The target is a PqqD family protein from Phascolarctobacterium.

Target sequence: MQYIKYSNIDISTYGDIYVVSIGNDADGLFSVSESAAILLRKLDEVKTYDELVREILLNYNIDESIARKDLNDFLKQMIDLKIIKQF

Starting antibody Fv, numbered sequentially along each chain: VH: EVQLVESGGGLVQPGGSLRLSCAASGFTFSYYNMHWVRQAPGKGLEWVGALGYNGEKIYNSNLKSRFTISRDTSKNTVYLQMNSLRAEDTAVYYCARSQSFLFNNYFTYWGQGTLVTVSS VL: DIQMTQSPSSLSASVGDRVTITCRASESILRLVSWYQQKPGKAPKLLIYNNNFLQSGVPSRFSGSGSGTDFTLTISSLQPEDFATYYCKQQLSLPHTFGQGTKVEIK

Computed backbone of the complex, before any changes:
């Protein structure tokens, strides 16, 4: 499976908080962790599931099984919100 | 199953010290942000501080350095060291875990709490 | 610190009622609010995160709305298990701050 972030998605910083927005639509505002913001920025380009897992494991000392579980939950939510496209 | 169990509460005199423990099971706590939240009897919730997955410690500045968060990774346990205790520190102390390292801004899992009573 | 002010502080309601609880932040917190339910002698339970997302296992009768400074938790048809105290929390700035709580009691 491959993933890309839609081009109308913006990631802003307010202090230590990372905020995701869809164009100028206030209804699309929500917060994510710094780790999630980094992943979303990598998704300016097409990435496979395994590339995203590798990105997490290279930057964080976390078990692969935990990384996959958390990534699956994250991707499901981002696809449901139309922030990430799956193909 | 994610479980958080607080312990170490009890009766302590003003000016005293107490160390609370939060034993985690069903996950490795060093992958998640861990929080302490307290609730005075009949009152609301107050955030005390956090231990980040990266080891960073962040405190509610209103509690003035009297509290220290630490961890023992081998015991999967987070600690709250409380010093120079005052009557207003009387509360139930909860530990809490964020949802994930990707969603770390809200408190998904909570322990049962441990009561600290500061009384002369 | 960002102050979170809930209203009302308590309310009485009957099973089946629509209940609305409001929370006002002292400055804009965008949509960075979460809602918690607490029953006597129990730990808080997460209901709503990031303003309007329902936590897994939470009934669909719970919903959240608002942005900026004014936020609302709604229970569309109150059930017996919903009699509890409800808290909002902001996380735009440290320290994280909770509202004072709203107690929902049986009428």
């Amino acid at each position: 499976m491959q993933y890309i972030k839609y081009s109308n998605i913006d990631i802003s910083t307010y202090g230590d908080i990372y905020v995701v927005s869809i164009g100028n639509d206030a209804d699309g505002l929500f917060s994510v962790s710094e780790s999630a913001a980094i992943l979303l920025r990598k998704l300016d380009e097409v990435k496979t599931y395994d590339e995203l897992v590798r990105e997490i494991l290279l930057n964080y000392n976390i078990d692969e099984s935990i990384a996959r579980k958390d990534l699956n939950d994250f991707l499901k939510q981002m696809i449901d919100l139309k922030i990430i496209k799956q193909f | 199953e994610v479980q958080l169990v607080e312990s170490g509460g009890g009766l302590v005199q003003p000016g005293g010290s107490l160390r609370l423990s939060c034993a985690a099971s069903g996950f490795t706590f060093s992958y998640y942000n861990m929080h302490w939240v307290r609730q005075a009897p009949g009152k609301g919730l107050e955030w005390v501080g956090a231990l980040g997955y990266n080891g960073e410690k962040i405190y509610n500045s209103n509690l003035k350095s009297r509290f220290t968060i630490s961890r023992d990774t081998s015991k999967n346990t987070v600690y709250l060291q409380m010093n120079s205790l005052r009557a207003e520190d009387t509360a139930v102390y909860y530990c809490a875990r964020s949802q994930s390292f990707l969603f770390n801004n809200y408190f998904t899992y909570w322990g049962q709490g441990t009561l600290v009573t500061v009384s002369s | 610190d960002i102050q979170m002010t809930q209203s009302p502080s308590s309310l009485s309601a009957s099973v089946g009622d629509r209940v609305t609880i409001t929370c006002r932040a002292s400055e804009s917190i965008l949509r960075l609010v979460s809602w918690y339910q607490q029953k006597p002698g129990k730990a808080p339970k997460l209901l709503i995160y990031n303003n309007n997302f329902l936590q897994s296992g939470v009934p669909s009768r719970f919903s959240g709305s608002g942005s900026g400074t004014d936020f609302t938790l709604t229970i569309s048809s109150l059930q017996p298990e919903d009699f509890a105290t409800y808290y909002c929390k902001q996380q735009l700035s440290l320290p994280h701050t909770f509202g004072q709580g709203t107690k929902v009691e049986i009428k």

All structures here are computed, so every effect on binding is a prediction rather than a measurement.

Do L to S at heavy position 102 and N to Q at heavy 104 give the target a stronger partner? No, a weaker one is predicted. Heavy L102 nestles against target A36, L39 and F74, while heavy N104 touches target S33. The mutant cannot be placed reliably, but serine probably leaves that greasy patch uncovered. The starting antibody remains the working design.

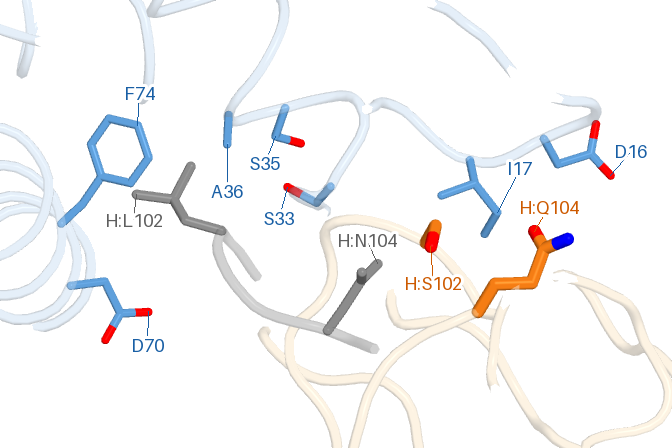
Heavy L102 to S and N104 to Q, overlaid on the earlier pose near target S33, A36 and F74, with old side chains gray, new ones orange and target residues blue. Dashes in these pictures mark polar contacts in a single prediction; some don't hold up in repeat predictions, and the text doesn't count them.

After F to V at heavy position 101 and N to R at heavy 104, does the antibody bind more or less avidly? Less avidly, the prediction says. Heavy F101, in CDR-H3, reaches target I56, Y60 and I62. Valine may be too short to follow, though no dependable structure emerges to show it.

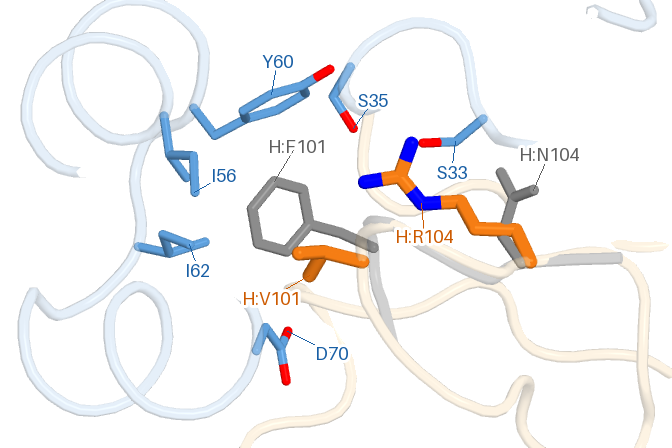
Heavy F101 to V and N104 to R, with target S33, I56, Y60 and I62.

Can N to E at heavy position 104 plus N to Y at light 50 out-bind the working design? No, it is predicted to fall short. The asparagines rest against target S33 and F30, respectively. Larger residues may crowd these spots, but the new arrangement is uncertain.

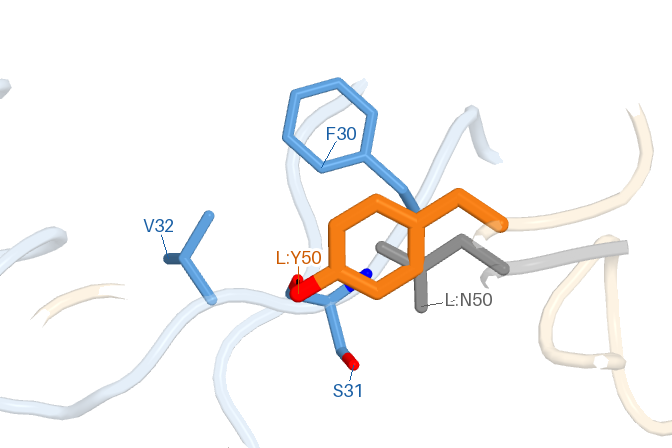
Light N50 to Y, with target F30, S31 and V32.

Does it hurt to put Y to F at heavy position 31 and L to T at heavy 102 on the order sheet? Yes, predicted binding suffers. Heavy Y31 lies along target N61, I62, D63 and I66. The mutant's placement is unclear, but since phenylalanine preserves the ring, the likelier culprit is small, polar threonine in leucine's hydrophobic site.

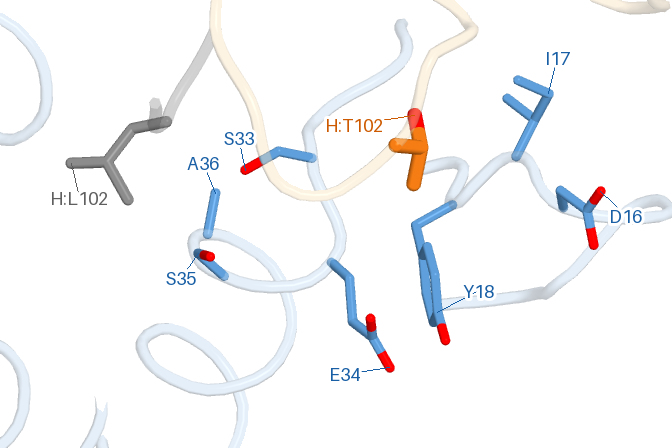
Heavy L102 to T, overlaid on the earlier pose near target S33, S35 and A36.

Would Y to G at heavy position 31 and F to N at heavy 101 make a stronger partner? No, a weaker one is expected. Both original rings touch target I62, and removing them plausibly strips away nonpolar packing, although the new contacts cannot be trusted. The working design is still the original.

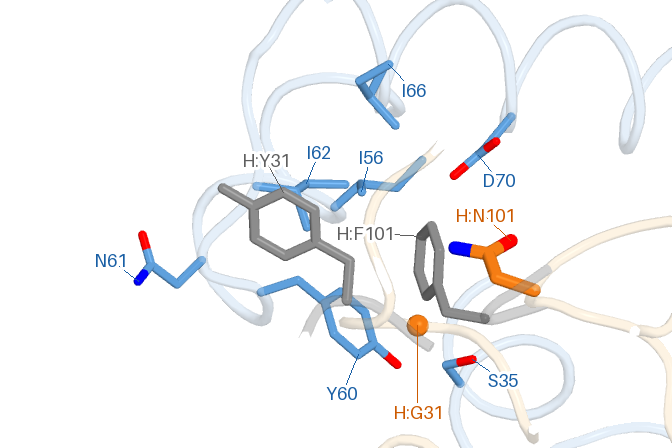
Heavy F101 to N and Y31 to G, with target I56, Y60, N61 and I62.

With Y to M at heavy position 53 and L to N at light 32, is binding more or less avid? Apparently neither, as computed binding looks unchanged. Methionine touches target Y60 as tyrosine does. Light N32 keeps leucine's contact with target F30 and adds hydrogen bonding to S31, but heavy L102 loses its backbone-to-backbone bond with target S33. These effects may cancel, and neither mutation is kept.

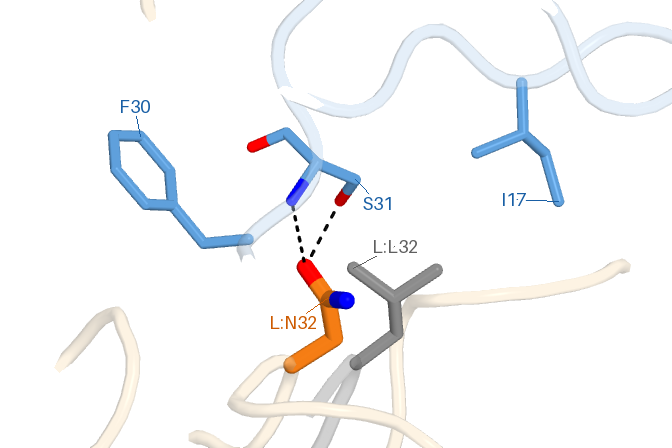
Light L32 to N, with target I17, F30 and S31.

Can a design with Y to L at heavy position 53 and N to D at heavy 104 out-bind the working one? Yes, it is predicted to, and both mutations carry forward. The new residues touch target Y60 and S33, just like the old ones, while light R31 slips off target L29. The contacts do not explain the gain.

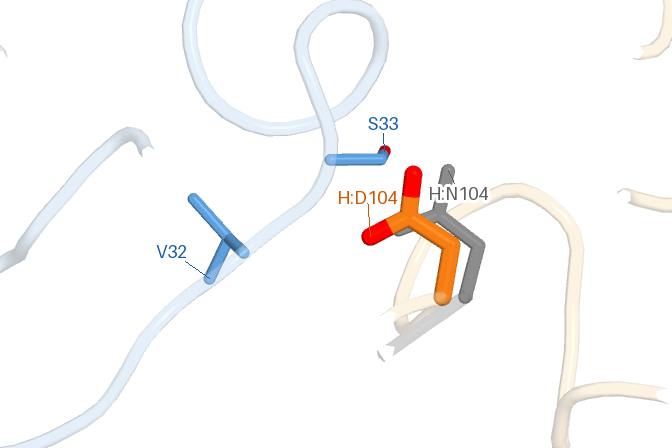
Heavy N104 to D, with target V32 and S33.

Before ordering S to L at light position 28 and F to E at light 53, should we expect them to hurt? Yes, predicted binding suffers badly. Light S28 only grazes target D27, whereas light F53 leans on target L81. There is no reliable model of the mutant complex, but a charged glutamate seems a poor neighbor for that leucine.

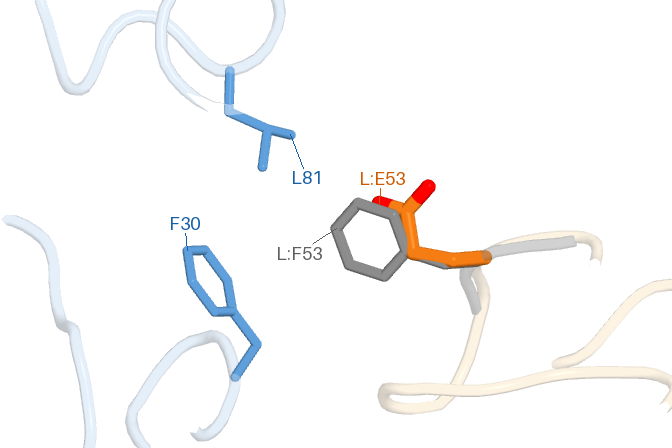
Light F53 to E, overlaid on the earlier pose near target F30 and L81.

Does the target get a stronger partner from G to R at heavy position 52 and Q to G at heavy 99? Yes, by prediction, and both join the working design. Neither original residue makes lasting contact, nor does the new glycine. Heavy R52, however, reaches target D16, where opposite charges may help. Light N50 also gains a hydrogen bond to the backbone of target S31.

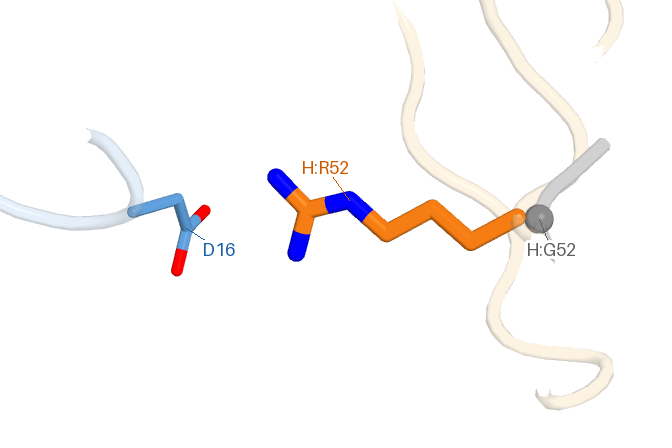
Heavy G52 to R, with target D16.

After R to I at light position 31 and L to I at light 94, does the antibody hold on more or less avidly? Less avidly, in the model. Light 31 moves from brushing target G28 and L29 to touching L81, and light 94 from D16 to I17. Despite new hydrogen bonding to target S31, the cost may lie elsewhere: heavy R52 leaves target D16, and heavy Y31 loses its bond to target D63.

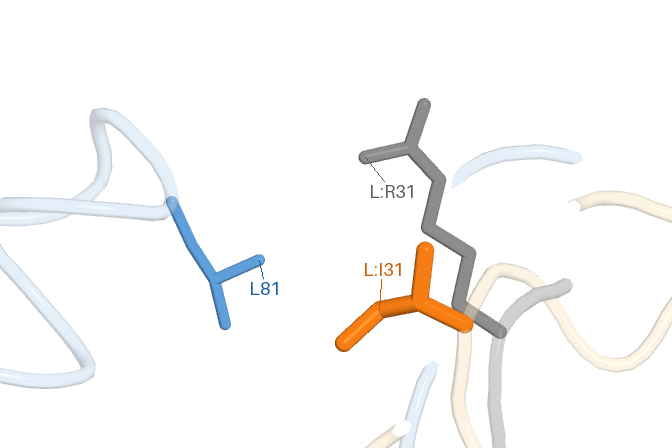
Light R31 to I near target L81, with the old binder overlaid on the new pose.

Can S to G at light position 28 with Y to R at light 49 beat the working design? No, its computed binding falls short. Light 28 stays clear of the target, while framework position 49 trades a hydrogen bond with target Q77 for a salt bridge with D73. That apparently fails to repay the hydrogen bonds that light N50 and Q91 lose with target S31.

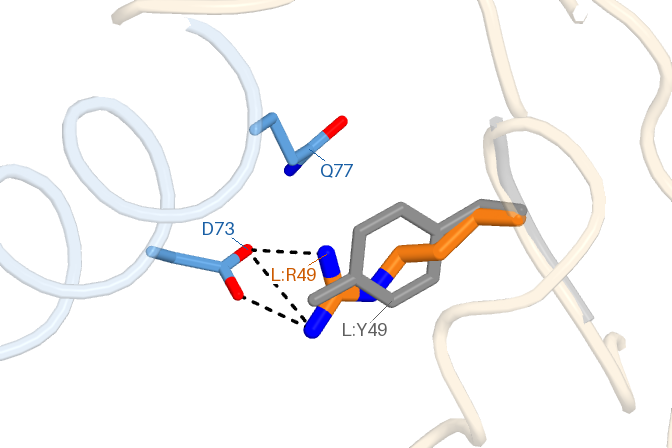
Light Y49 to R near target D73 and Q77, with the old binder overlaid on the new pose.

Is there harm in combining L to F at heavy position 53, L to I at heavy 102, L to V at light 32 and Y to V at light 49? Yes, modeled binding weakens. Heavy 53 still touches target Y60. Heavy I102 keeps the backbone bonds to target S33 but loses S35, L39 and D70, suggesting that shape matters as well as greasiness. Light V32 and V49 give up target F30 and Q77, respectively, so the blame may be shared.

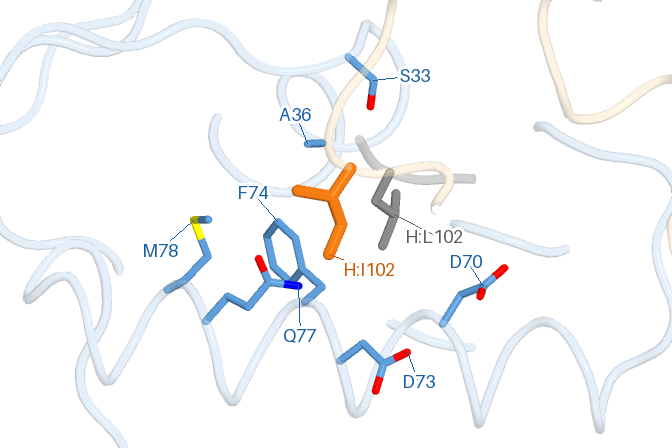
Heavy L102 to I, with target S33, A36, D70 and F74.

Do Y to W at heavy position 31, F to L at heavy 101, D to N at heavy 104 and L to I at light 32 make a stronger partner? Yes, a stronger one is predicted, and all four are kept. Heavy W31 hydrogen-bonds to the backbone of target N61, where tyrosine bonds to D63. Heavy L101 retains target Y60 and I62 but drops I56, and the other two sites keep their partners. Heavy L102 now also reaches target L71, so the loop may sit better, though no single mutation can claim the gain.

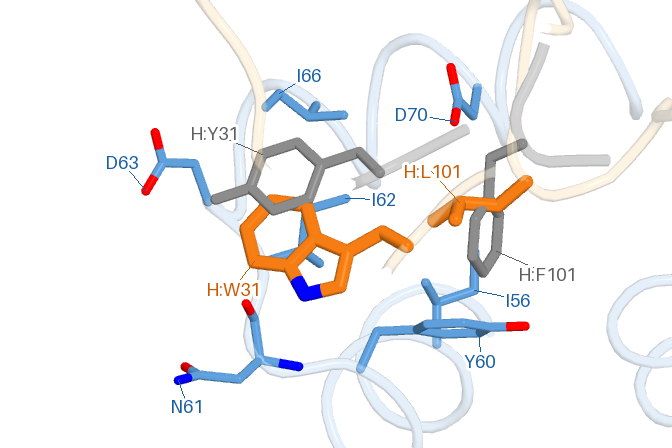
Heavy F101 to L and Y31 to W, with target I56, Y60, N61, I62 and D63.

Following I to V at heavy position 58 and L to F at light 30, is binding more or less avid? Far more avid, the prediction says, and this becomes the working design. Heavy 58 has no stable contact either way. Light F30 keeps target Y14 and L29 and exchanges V19 for D27, while light R31 gains packing on target G28 and a backbone-to-backbone bond with L29. The ring may settle CDR-L1 against this target loop. Light F53 also picks up target M78.

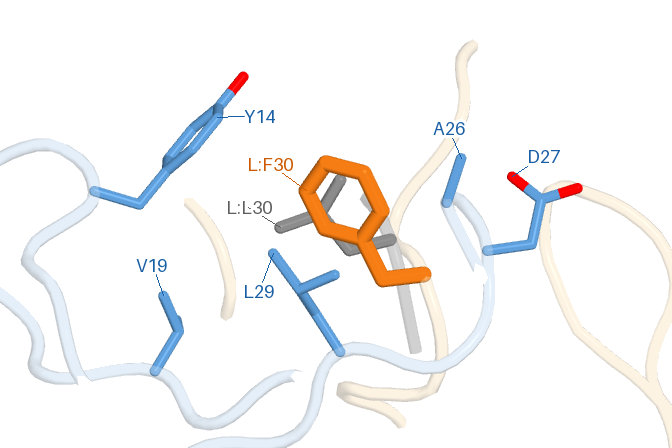
Light L30 to F, with target Y14, V19, D27 and L29.

Can I to N at light position 32 plus L to I at light 94 out-bind that design? No, it is predicted to fall far short. Light N32 keeps target F30 but loses S31, and light I94 merely skims target D16. Light F30, R31 and N50 lose packing on target Y14, G28 and F30, respectively, suggesting a light-chain loosening that outweighs new heavy-chain contacts.

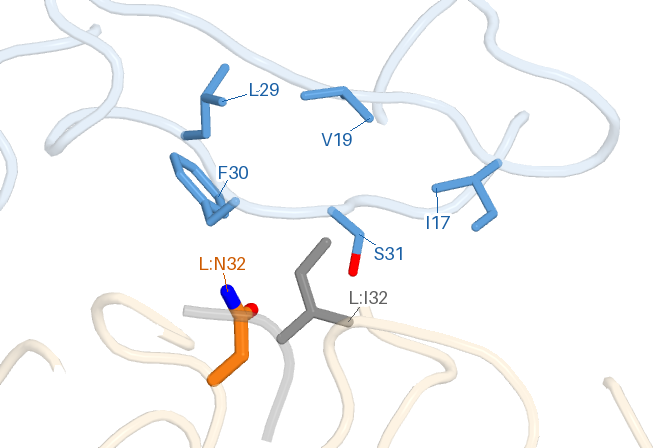
Light I32 to N, with target L29, F30 and S31.

Would ordering L to F at heavy position 101 and R to I at light 31 cost any binding? Yes, the predicted loss is large. Phenylalanine touches target S35, I56, I62 and D70 in place of leucine's Y60. Light I31 lies against target G28, L29 and F30 but lacks arginine's backbone bond to L29. Broader packing is evidently no guarantee, and suspicion falls on light I31, which also appears in an earlier losing design.

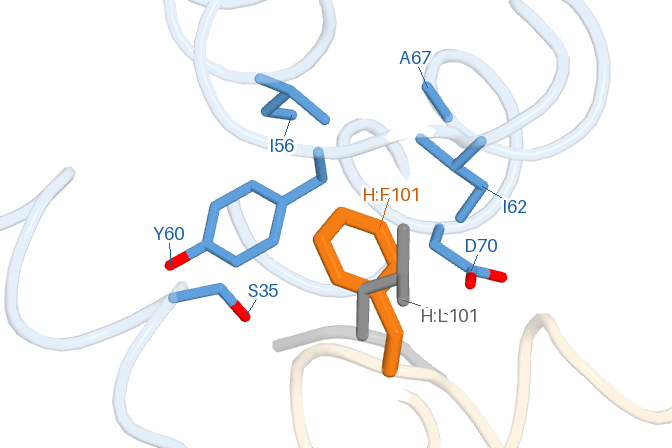
Heavy L101 to F, with target S35, I56, Y60, I62 and D70.

Do N to D at heavy position 104 and I to N at light 32 offer the target a stronger partner? No, a much weaker one is predicted. Heavy 104 still touches target S33, while light N32 swaps packing on target F30 and S31 for hydrogen bonds to L29 and S31. Heavy R52 loses its salt bridge to target D16, and light F30 again leaves target Y14. Since light N32 is tolerated in an earlier design, its cost may depend on its neighbors.

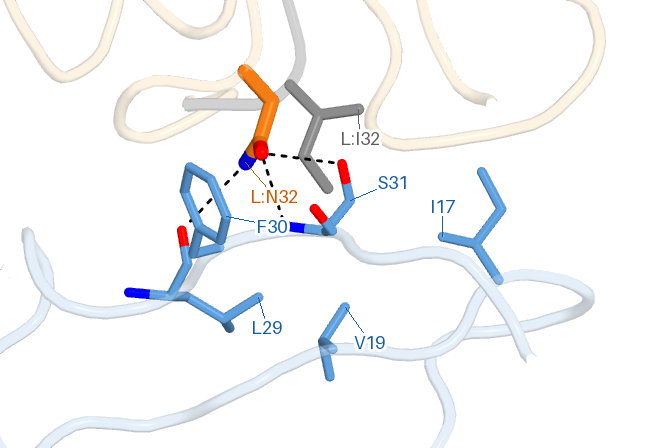
Light I32 to N, with target V19, L29, F30 and S31.

The best design overall is the one that introduces heavy V58 and light F30, and it is predicted to bind far better than the start. It also carries heavy W31, R52, L53, G99 and L101, and light I32.

Its sequence: VH: EVQLVESGGGLVQPGGSLRLSCAASGFTFSWYNMHWVRQAPGKGLEWVGALRLNGEKVYNSNLKSRFTISRDTSKNTVYLQMNSLRAEDTAVYYCARSGSLLFNNYFTYWGQGTLVTVSS VL: DIQMTQSPSSLSASVGDRVTITCRASESIFRIVSWYQQKPGKAPKLLIYNNNFLQSGVPSRFSGSGSGTDFTLTISSLQPEDFATYYCKQQLSLPHTFGQGTKVEIK

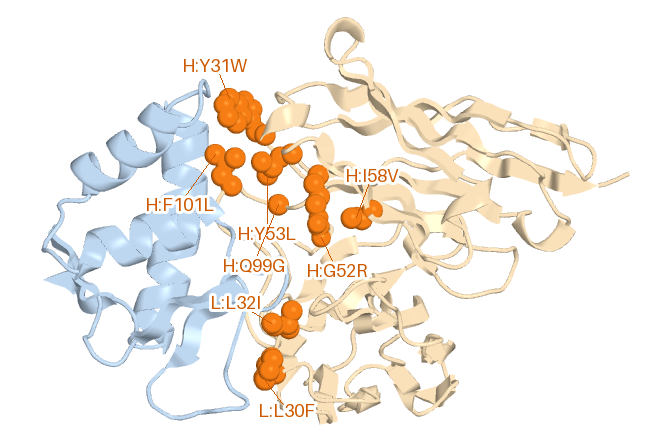
The final complex, with the target pale blue, the binder pale orange and side chains that differ from the start as orange spheres.

For this target, the predictions favor a hydrophobic CDR-H3 tip held by backbone hydrogen bonds to target S33. That means leucine at heavy 102 against target A36, L39, L71 and F74, phenylalanine at heavy 103 against target F74 and M78, and a sizable nonpolar residue such as leucine at heavy 101. Around it, they favor an aromatic at heavy 31, arginine at heavy 52 facing target D16, and compact asparagine or aspartate at heavy 104. On the light chain, they favor phenylalanines at 30 and 53, arginine at 31 along target G28 and L29, and isoleucine at 32 against target F30.

Because mutations arrive in groups, the warnings are inferences. The predictions discourage small or polar residues at heavy 101 and 102, even isoleucine at 102, and longer side chains at heavy 104. On the light chain, they discourage isoleucine at 31, glutamate at 53, replacing Y49, and asparagine at 32 once light F30 is in place.